Biochemist: The target is human U6 snRNA-associated Sm-like protein LSm5: AANATTNPSQLLPLELVDKCIGSRIHIVMKSDKEIVGTLLGFDDFVNMVLEDVTEFEITPEGRRITKLDQILLNGNNITMLVPGGEGPEV

The starting antibody Fv, numbered sequentially along each of its heavy (HC) and light (LC) chains, is: VH: QVQLVQSGAEVKKPGASVKVSCKASGYKYTVYTDNWMRQAPGQGLEWMGWIYSLNGETTYADKFQGRVTFTLDTSISTAYMELSRLRSDDTAVYYCARASAKHLGRDAFDIWGQGTLVTVSS VL: DVVMTQSPLSLPVTLGQPASISCRSSQSLLSRIGKNYLHWYLQKPGQSPQLLIYEASNRASGVPDRFSGSGSGTDFTLKISRVEAEDVGVYYCMQSLESPHTFGQGTKLEIK

This is the structural model for those sequences.
Amino acid sequence: AANATTNPSQLLPLELVDKCIGSRIHIVMKSDKEIVGTLLGFDDFVNMVLEDVTEFEITPEGRRITKLDQILLNGNNITMLVPGGEGPEV
Amino acid sequence: QVQLVQSGAEVKKPGASVKVSCKASGYKYTVYTDNWMRQAPGQGLEWMGWIYSLNGETTYADKFQGRVTFTLDTSISTAYMELSRLRSDDTAVYYCARASAKHLGRDAFDIWGQGTLVTVSS
Amino acid sequence: DVVMTQSPLSLPVTLGQPASISCRSSQSLLSRIGKNYLHWYLQKPGQSPQLLIYEASNRASGVPDRFSGSGSGTDFTLKISRVEAEDVGVYYCMQSLESPHTFGQGTKLEIK
Repeated sequence: AANATTNPSQLLPLELVDKCIGSRIHIVMKSDKEIVGTLLGFDDFVNMVLEDVTEFEITPEGRRITKLDQILLNGNNITMLVPGGEGPEV
Repeated sequence: QVQLVQSGAEVKKPGASVKVSCKASGYKYTVYTDNWMRQAPGQGLEWMGWIYSLNGETTYADKFQGRVTFTLDTSISTAYMELSRLRSDDTAVYYCARASAKHLGRDAFDIWGQGTLVTVSS
Repeated sequence: DVVMTQSPLSLPVTLGQPASISCRSSQSLLSRIGKNYLHWYLQKPGQSPQLLIYEASNRASGVPDRFSGSGSGTDFTLKISRVEAEDVGVYYCMQSLESPHTFGQGTKLEIK
């Protein structure tokens, strides 16, 4: 919190995400889910609104692929962001 | 055409409630915030709070907490503002306005409704 | 609450001349992502407010290029390079960085 507000280098990743608004983005979750969608918006805590979403999940029954229209994604559950949005299988 | 159309003027007595509607058209409603402002006669603008159309999450300005409620009916792209326990100093034009969700609550208001005059008098 | 202070509050201008409106905030409006959450609106007589400038310096769609915004942090300026009759009305700055969002007092621009 305090270190993030006084360190300009911590603003650069968010500025790069800001430039991805309107573009496909690939998100790796803490829960071993991966999400690809069009980034509509985000906040300082990397909570995100996405549309045209494809969710990839490993379950006991195997791999599950789910299509979603629009979601609000909590930033606490994200481990990695990849601009370009290709997902695990292209 | 992108627009917000508000319900008509209301005259109320002190202690009553008023509910103003704000109907959206011309855009995908679920990816914006609906913001509410008021403007007393001859005065400036005052922000009352917002509701996020995707999930119904609300933020109210502290001054109105406990007296104002925002709701949605997404099936008809309509937001509502209800203000209770009205006083004469609640006489104002009430506006709804949309903001994009690009920066989740921090975006400018790019489309405004036409305003709804609420008069509170004995 | 973030206090927004505009000056001047009344601005008589000769047609064709430039105009400038100042807006100051009681705290910095520069966010962690490098944007200033300061916006300008015009309320023409008898009308709803309309967005002119968002995020300090970006013109909204359909706004003539004679309008420009500048500034960062706590000090912001709206400029009109050549005032036209249609520019009369009350100009408001608004900050959206913090809840509650707050407006300046307004600057009434009129042709003298």

Structural biologist: Every structure and effect on binding here comes from computation, not measurement.

Biochemist: What happens in the first trial, HC Val31 to Trp?

Structural biologist: This CDR-H1 valine rests against target Leu40. The mutation is predicted to be damaging, and it is dropped. No reliable pose emerges, so I can only suggest that the indole is too bulky here.

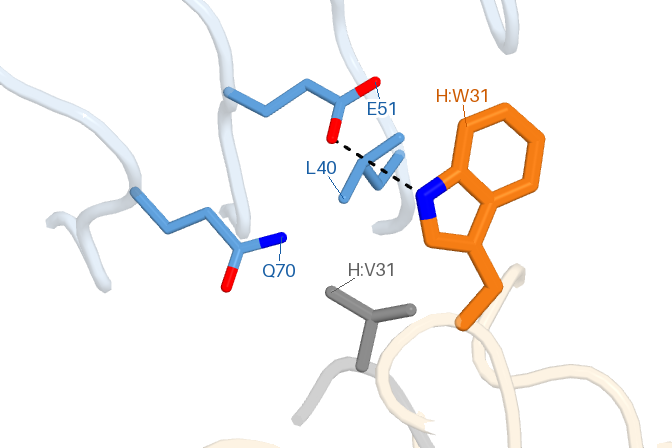
HC Val31 to Trp, with the old side chain gray, the new one orange, and target Leu40, Glu51 and Gln70 blue. Each close-up shows one of several predicted models, with close polar atoms joined by dashes; the text goes by what most predictions agree on, which may be fewer bonds.

Biochemist: What about LC Arg32 to Lys, in CDR-L1?

Structural biologist: The arginine lies against target Asp44. Predicted binding is essentially unchanged, so the starting design stays. Lysine only grazes target Leu12 and Asp44, suggesting that arginine's closer contact adds little.

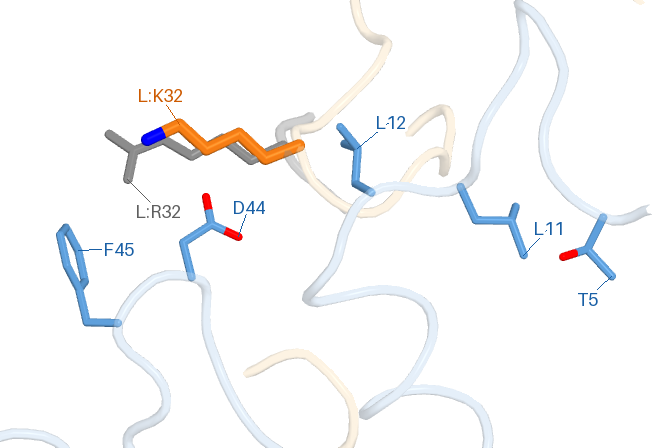
LC Arg32 to Lys, with target Leu12, Asp44 and Phe45.

Biochemist: And HC Val31 to Leu?

Structural biologist: Lengthening the side chain that meets target Leu40 is predicted to be tolerated, but without a gain, valine remains. Leucine may be easier to accommodate than tryptophan, though its placement is too uncertain to tell.

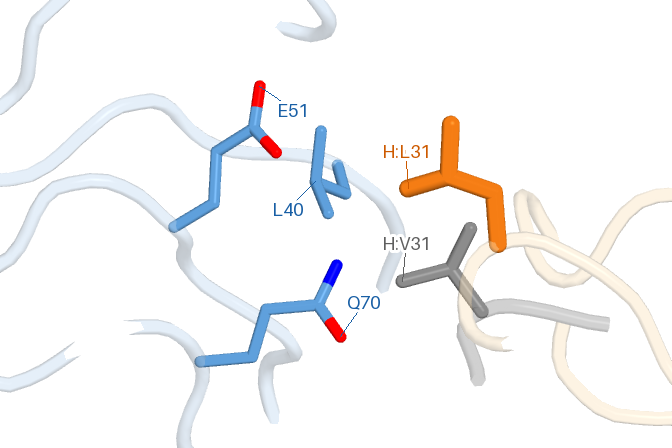
HC Val31 to Leu, with target Leu40, Glu51 and Gln70.

Biochemist: How do LC Ser31 to Pro and LC Ile33 to Phe fare together?

Structural biologist: In CDR-L1, the serine has no steady target contact, while the isoleucine nestles against target Leu14 and Phe42. The modelled interface deteriorates, and neither mutation is kept. The new contacts are uncertain. Proline might distort the loop, or phenylalanine might crowd the hydrophobic patch.

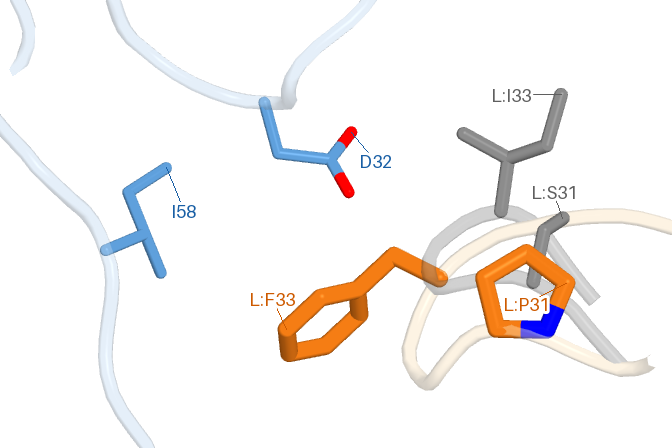
LC Ser31 to Pro and Ile33 to Phe, with the old binder overlaid on the new pose and target Asp32 and Ile58 drawn.

Biochemist: What of HC Lys28 to Leu with LC Lys35 to Val?

Structural biologist: Both lysines form salt bridges, HC Lys28 with target Glu51 and Asp69, and LC Lys35 with target Asp18. The result is a predicted loss, so both lysines stay. There is no trustworthy pose, but nonpolar side chains would plausibly suit these acidic sites poorly. Either mutation could be responsible.

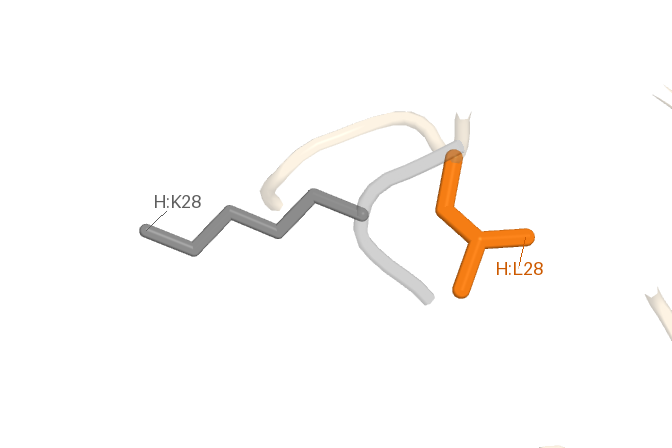
HC Lys28 to Leu, with the old binder overlaid on the new pose and no target residue near enough to draw.

Biochemist: What does HC Val31 to Phe do?

Structural biologist: It replaces the valine on target Leu40 with an aromatic residue. This is predicted to be harmful and is discarded. The pose is again unresolved, but with leucine tolerated and both aromatics disfavored, I infer that room is limited.

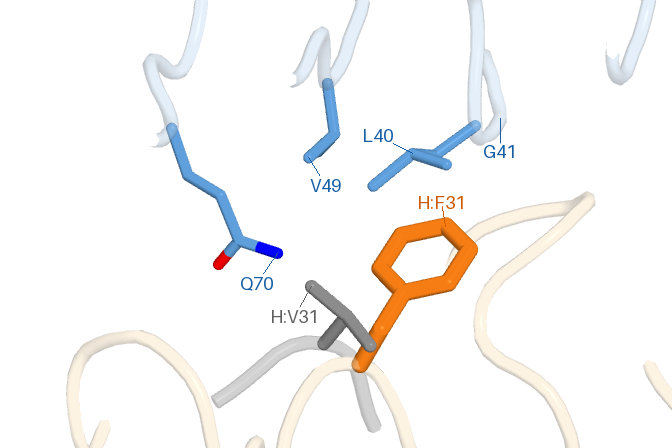
HC Val31 to Phe, with target Leu40, Gly41, Val49 and Gln70.

Biochemist: And HC Tyr52 to Phe, in CDR-H2?

Structural biologist: The tyrosine sits against target Val49. Predicted binding is improved, making this the best design so far. Phenylalanine keeps that contact, and removing the hydroxyl may avoid burying a polar group on a nonpolar surface. Elsewhere, HC Lys28 loses its salt bridge to target Glu51.

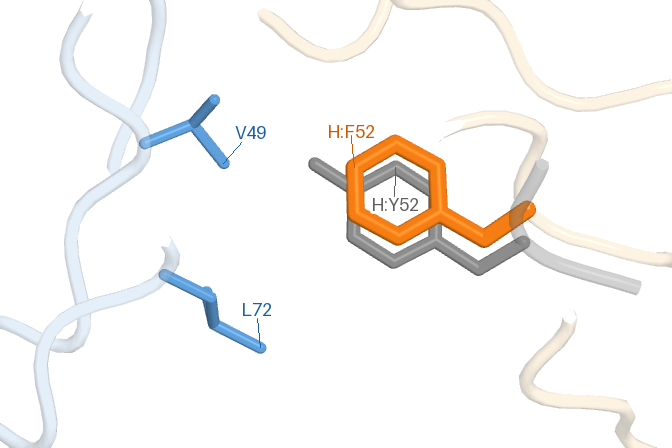
HC Tyr52 to Phe, with target Val49 and Leu72.

Biochemist: On that background, what comes of HC His103 to Tyr?

Structural biologist: This CDR-H3 histidine hydrogen-bonds to target Asp18 and touches target Phe42. The mutation brings a predicted gain and is carried forward. Tyrosine preserves both interactions and also packs against target Asp18 and Ile21. Its larger ring probably covers more hydrophobic surface while still offering the aspartate a polar partner.

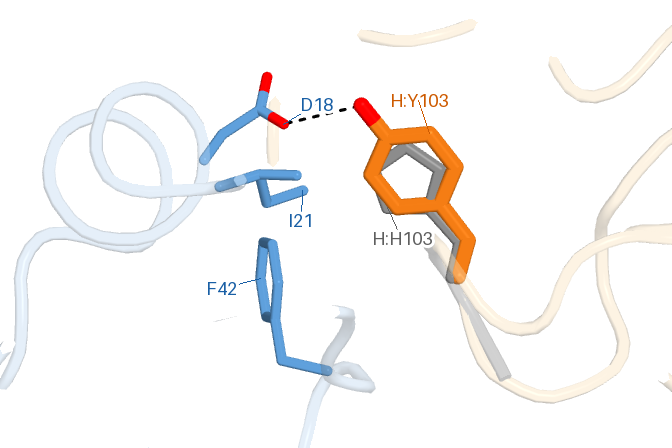
HC His103 to Tyr, with target Asp18, Ile21 and Phe42.

Biochemist: How about HC Thr30 to Gln, in CDR-H1?

Structural biologist: The threonine hydrogen-bonds to target Gln70. The swap is predicted to be harmless but is not adopted. Glutamine merely brushes that residue, while HC Lys28 regains its bridge to target Glu51. The changes may offset each other, or both may be minor.

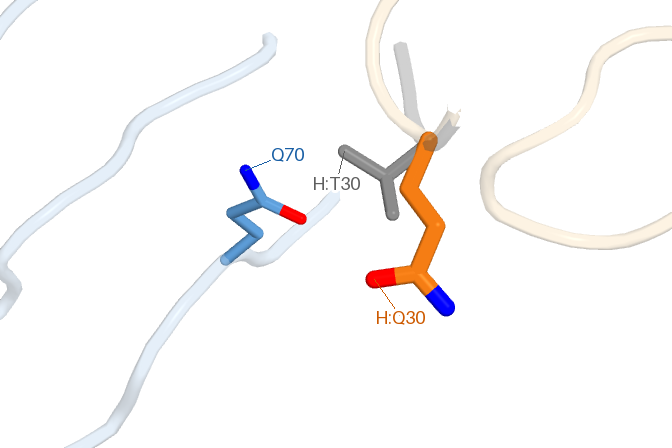
HC Thr30 to Gln, with target Gln70.

Biochemist: What follows from HC Gly56 to Asp?

Structural biologist: This CDR-H2 glycine has no consistent partner on the target. Predicted binding is about the same, and glycine stays. Aspartate finds no partner either, probably because it lies outside the interface. The hydrogen bond from HC Thr30 to target Gln70 disappears, while LC Arg32 gains one to target Asp44.

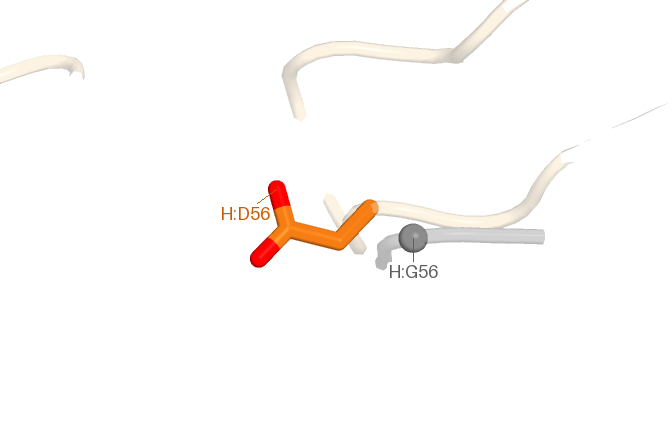
HC Gly56 to Asp, with no target residue close enough to show.

Biochemist: And LC Arg32 to His together with LC Lys35 to His?

Structural biologist: In the best design so far, the arginine touches target Leu14 and hydrogen-bonds to the backbone of target Asp44, while the lysine pairs with target Asp18. The combination is predicted to be tolerated, though it is not retained. LC His32 lies against target Leu14 and Asp44, and LC His35 hydrogen-bonds to target Asp18. A polar partner may therefore suffice for that aspartate, although added contacts from HC Lys28 to target Asp69 and Gln70 could be compensating.

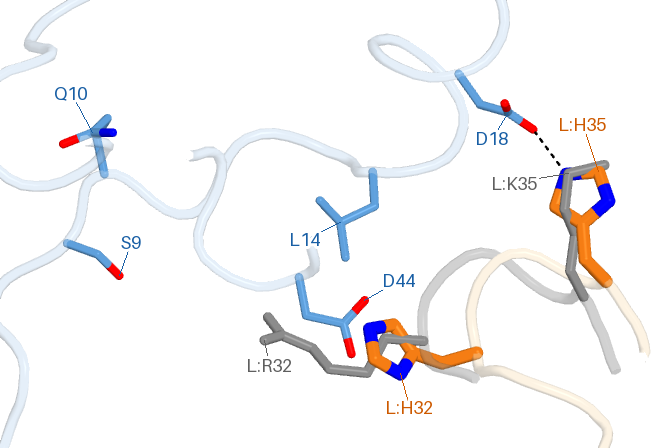
LC Arg32 to His and Lys35 to His, with target Leu14, Asp18 and Asp44.

Biochemist: What about HC Ala108 to Pro with LC Tyr37 to Phe?

Structural biologist: These sit in CDR-H3 and CDR-L1, and neither steadily touches the target. The modelled interface improves, and both mutations join the best design so far. The new residues also lack steady target contacts, so contacts do not explain the gain. Loop stiffening or better packing within the antibody is possible, but neither mutation can be credited alone.

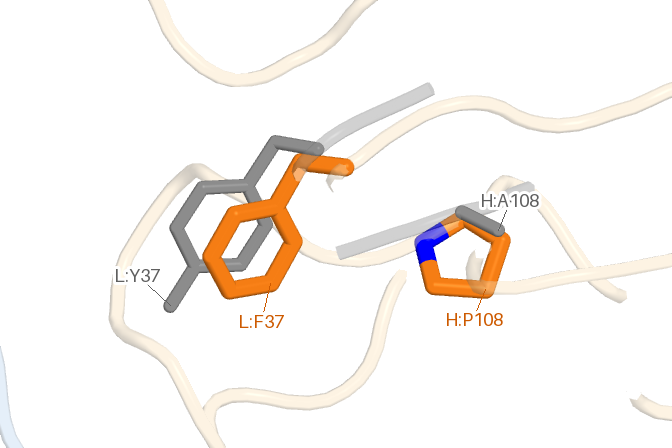
HC Ala108 to Pro and LC Tyr37 to Phe, with no target residue within drawing distance.

Biochemist: How does HC Val31 to Ser fare alongside HC Asn55 to Trp?

Structural biologist: The valine now fits against target Leu40, Val49 and Gln70, while the CDR-H2 asparagine skims target Leu72. Predicted binding is sharply reduced, and the pair is rejected. Serine makes only glancing contacts. Tryptophan settles on target Val49 and Leu72, but HC Leu54 loses target Ile71, and HC Tyr103 loses target Ile21. Lost valine packing, displacement by the tryptophan, or both could be the cause.

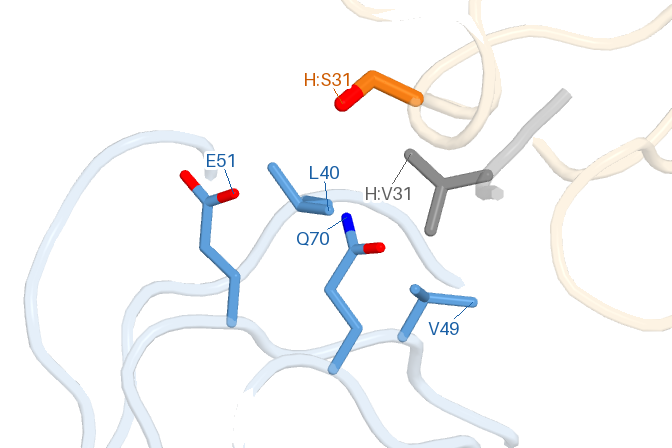
HC Val31 to Ser, with target Leu40, Val49, Glu51 and Gln70.

Biochemist: And HC Thr30 to Ser?

Structural biologist: Threonine still hydrogen-bonds to target Gln70. Predicted binding is effectively unchanged, so threonine remains. Serine makes the same bond, suggesting that the methyl group contributes little.

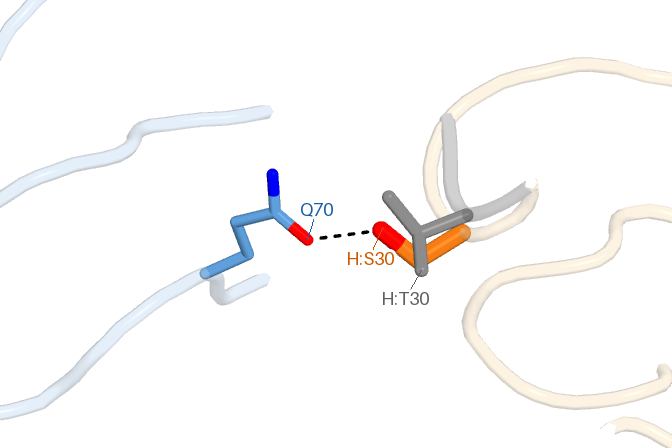
HC Thr30 to Ser, with target Gln70.

Biochemist: What happens with HC Tyr103 to Leu plus HC Arg106 to Lys?

Structural biologist: In CDR-H3, the tyrosine engages target Asp18, Ile21 and Phe42, and the arginine forms a salt bridge with target Asp44. There is a large predicted loss, so neither mutation is kept. Lysine preserves the bridge, but leucine touches only target Phe42, and HC Leu54 loses target Gln70 and Ile71. Losing tyrosine's hydrogen bond and broad packing seems the likelier cause, though this trial does not isolate it.

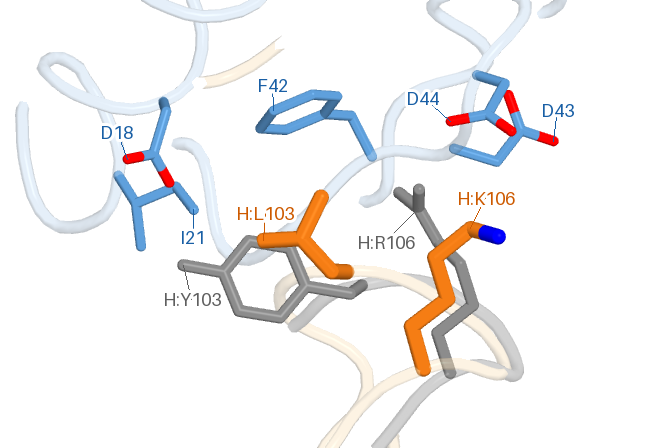
HC Tyr103 to Leu and Arg106 to Lys, with target Asp18, Ile21, Phe42 and Asp44.

Biochemist: What does HC Ala101 to Tyr do?

Structural biologist: This CDR-H3 alanine lightly touches target Leu40, Gly41 and Phe42. The mutation is predicted to be damaging, and alanine stays. Tyrosine reaches target Val49, but HC Phe52 loses that same residue, HC Leu54 loses target Ile71, and HC Tyr103 loses target Phe42. The ring appears to displace its neighbors.

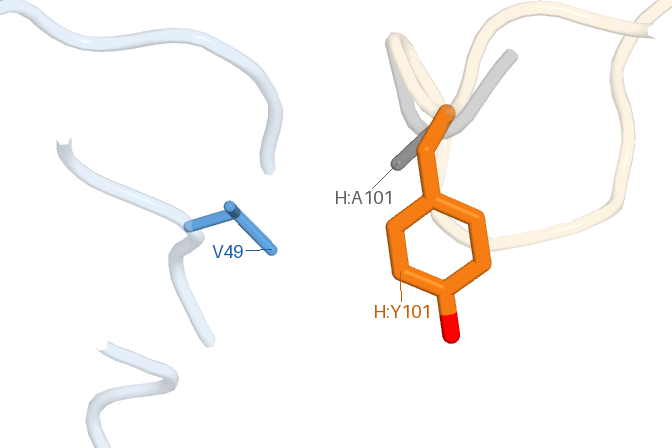
HC Ala101 to Tyr, with target Val49.

Biochemist: Which design comes out best overall?

Structural biologist: It combines HC Tyr52 to Phe, HC His103 to Tyr, HC Ala108 to Pro and LC Tyr37 to Phe. Its predicted gain over the start is large, and its interface is modelled with moderate confidence.

Its sequence is: VH: QVQLVQSGAEVKKPGASVKVSCKASGYKYTVYTDNWMRQAPGQGLEWMGWIFSLNGETTYADKFQGRVTFTLDTSISTAYMELSRLRSDDTAVYYCARASAKYLGRDPFDIWGQGTLVTVSS VL: DVVMTQSPLSLPVTLGQPASISCRSSQSLLSRIGKNFLHWYLQKPGQSPQLLIYEASNRASGVPDRFSGSGSGTDFTLKISRVEAEDVGVYYCMQSLESPHTFGQGTKLEIK

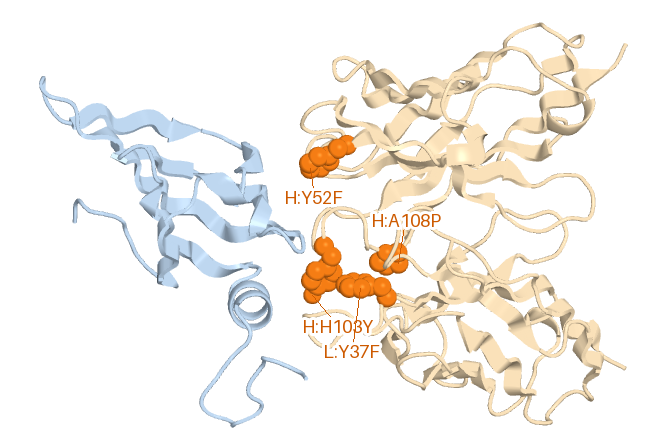
The final complex, with the target pale blue, the binder pale orange and the changed side chains as orange spheres.

Biochemist: So what does this target want from a binder?

Structural biologist: The predictions favor a closely fitted hydrophobic center with polar partners around it. In CDR-H3, HC Lys102 pairs its backbone with that of target Phe42, HC Leu104 covers target Phe42 and Val49, and HC position 103 does best with an aromatic ring that can also hydrogen-bond to target Asp18. Target Leu40 and Val49 suit a modest aliphatic residue at HC 31 and phenylalanine at HC 52. HC Leu54 extends the packing to target Ile71 and Leu72, and LC Ile33 to target Leu14. Away from the contacts, HC Pro108 and LC Phe37 are favored as a pair.

Target Asp69, Asp44 and Asp18 appear to suit positive or hydrogen-bonding partners at HC 28, HC 106 and LC 35, respectively, while HC 30 and LC 32 accept the polar alternatives tried. The predictions argue against aromatic bulk at HC 31 or HC 101. Less certainly, because the mutations come in pairs, they discourage making both HC 28 and LC 35 nonpolar, combining proline at LC 31 with phenylalanine at LC 33, and giving up the packing of HC Val31 or HC Tyr103.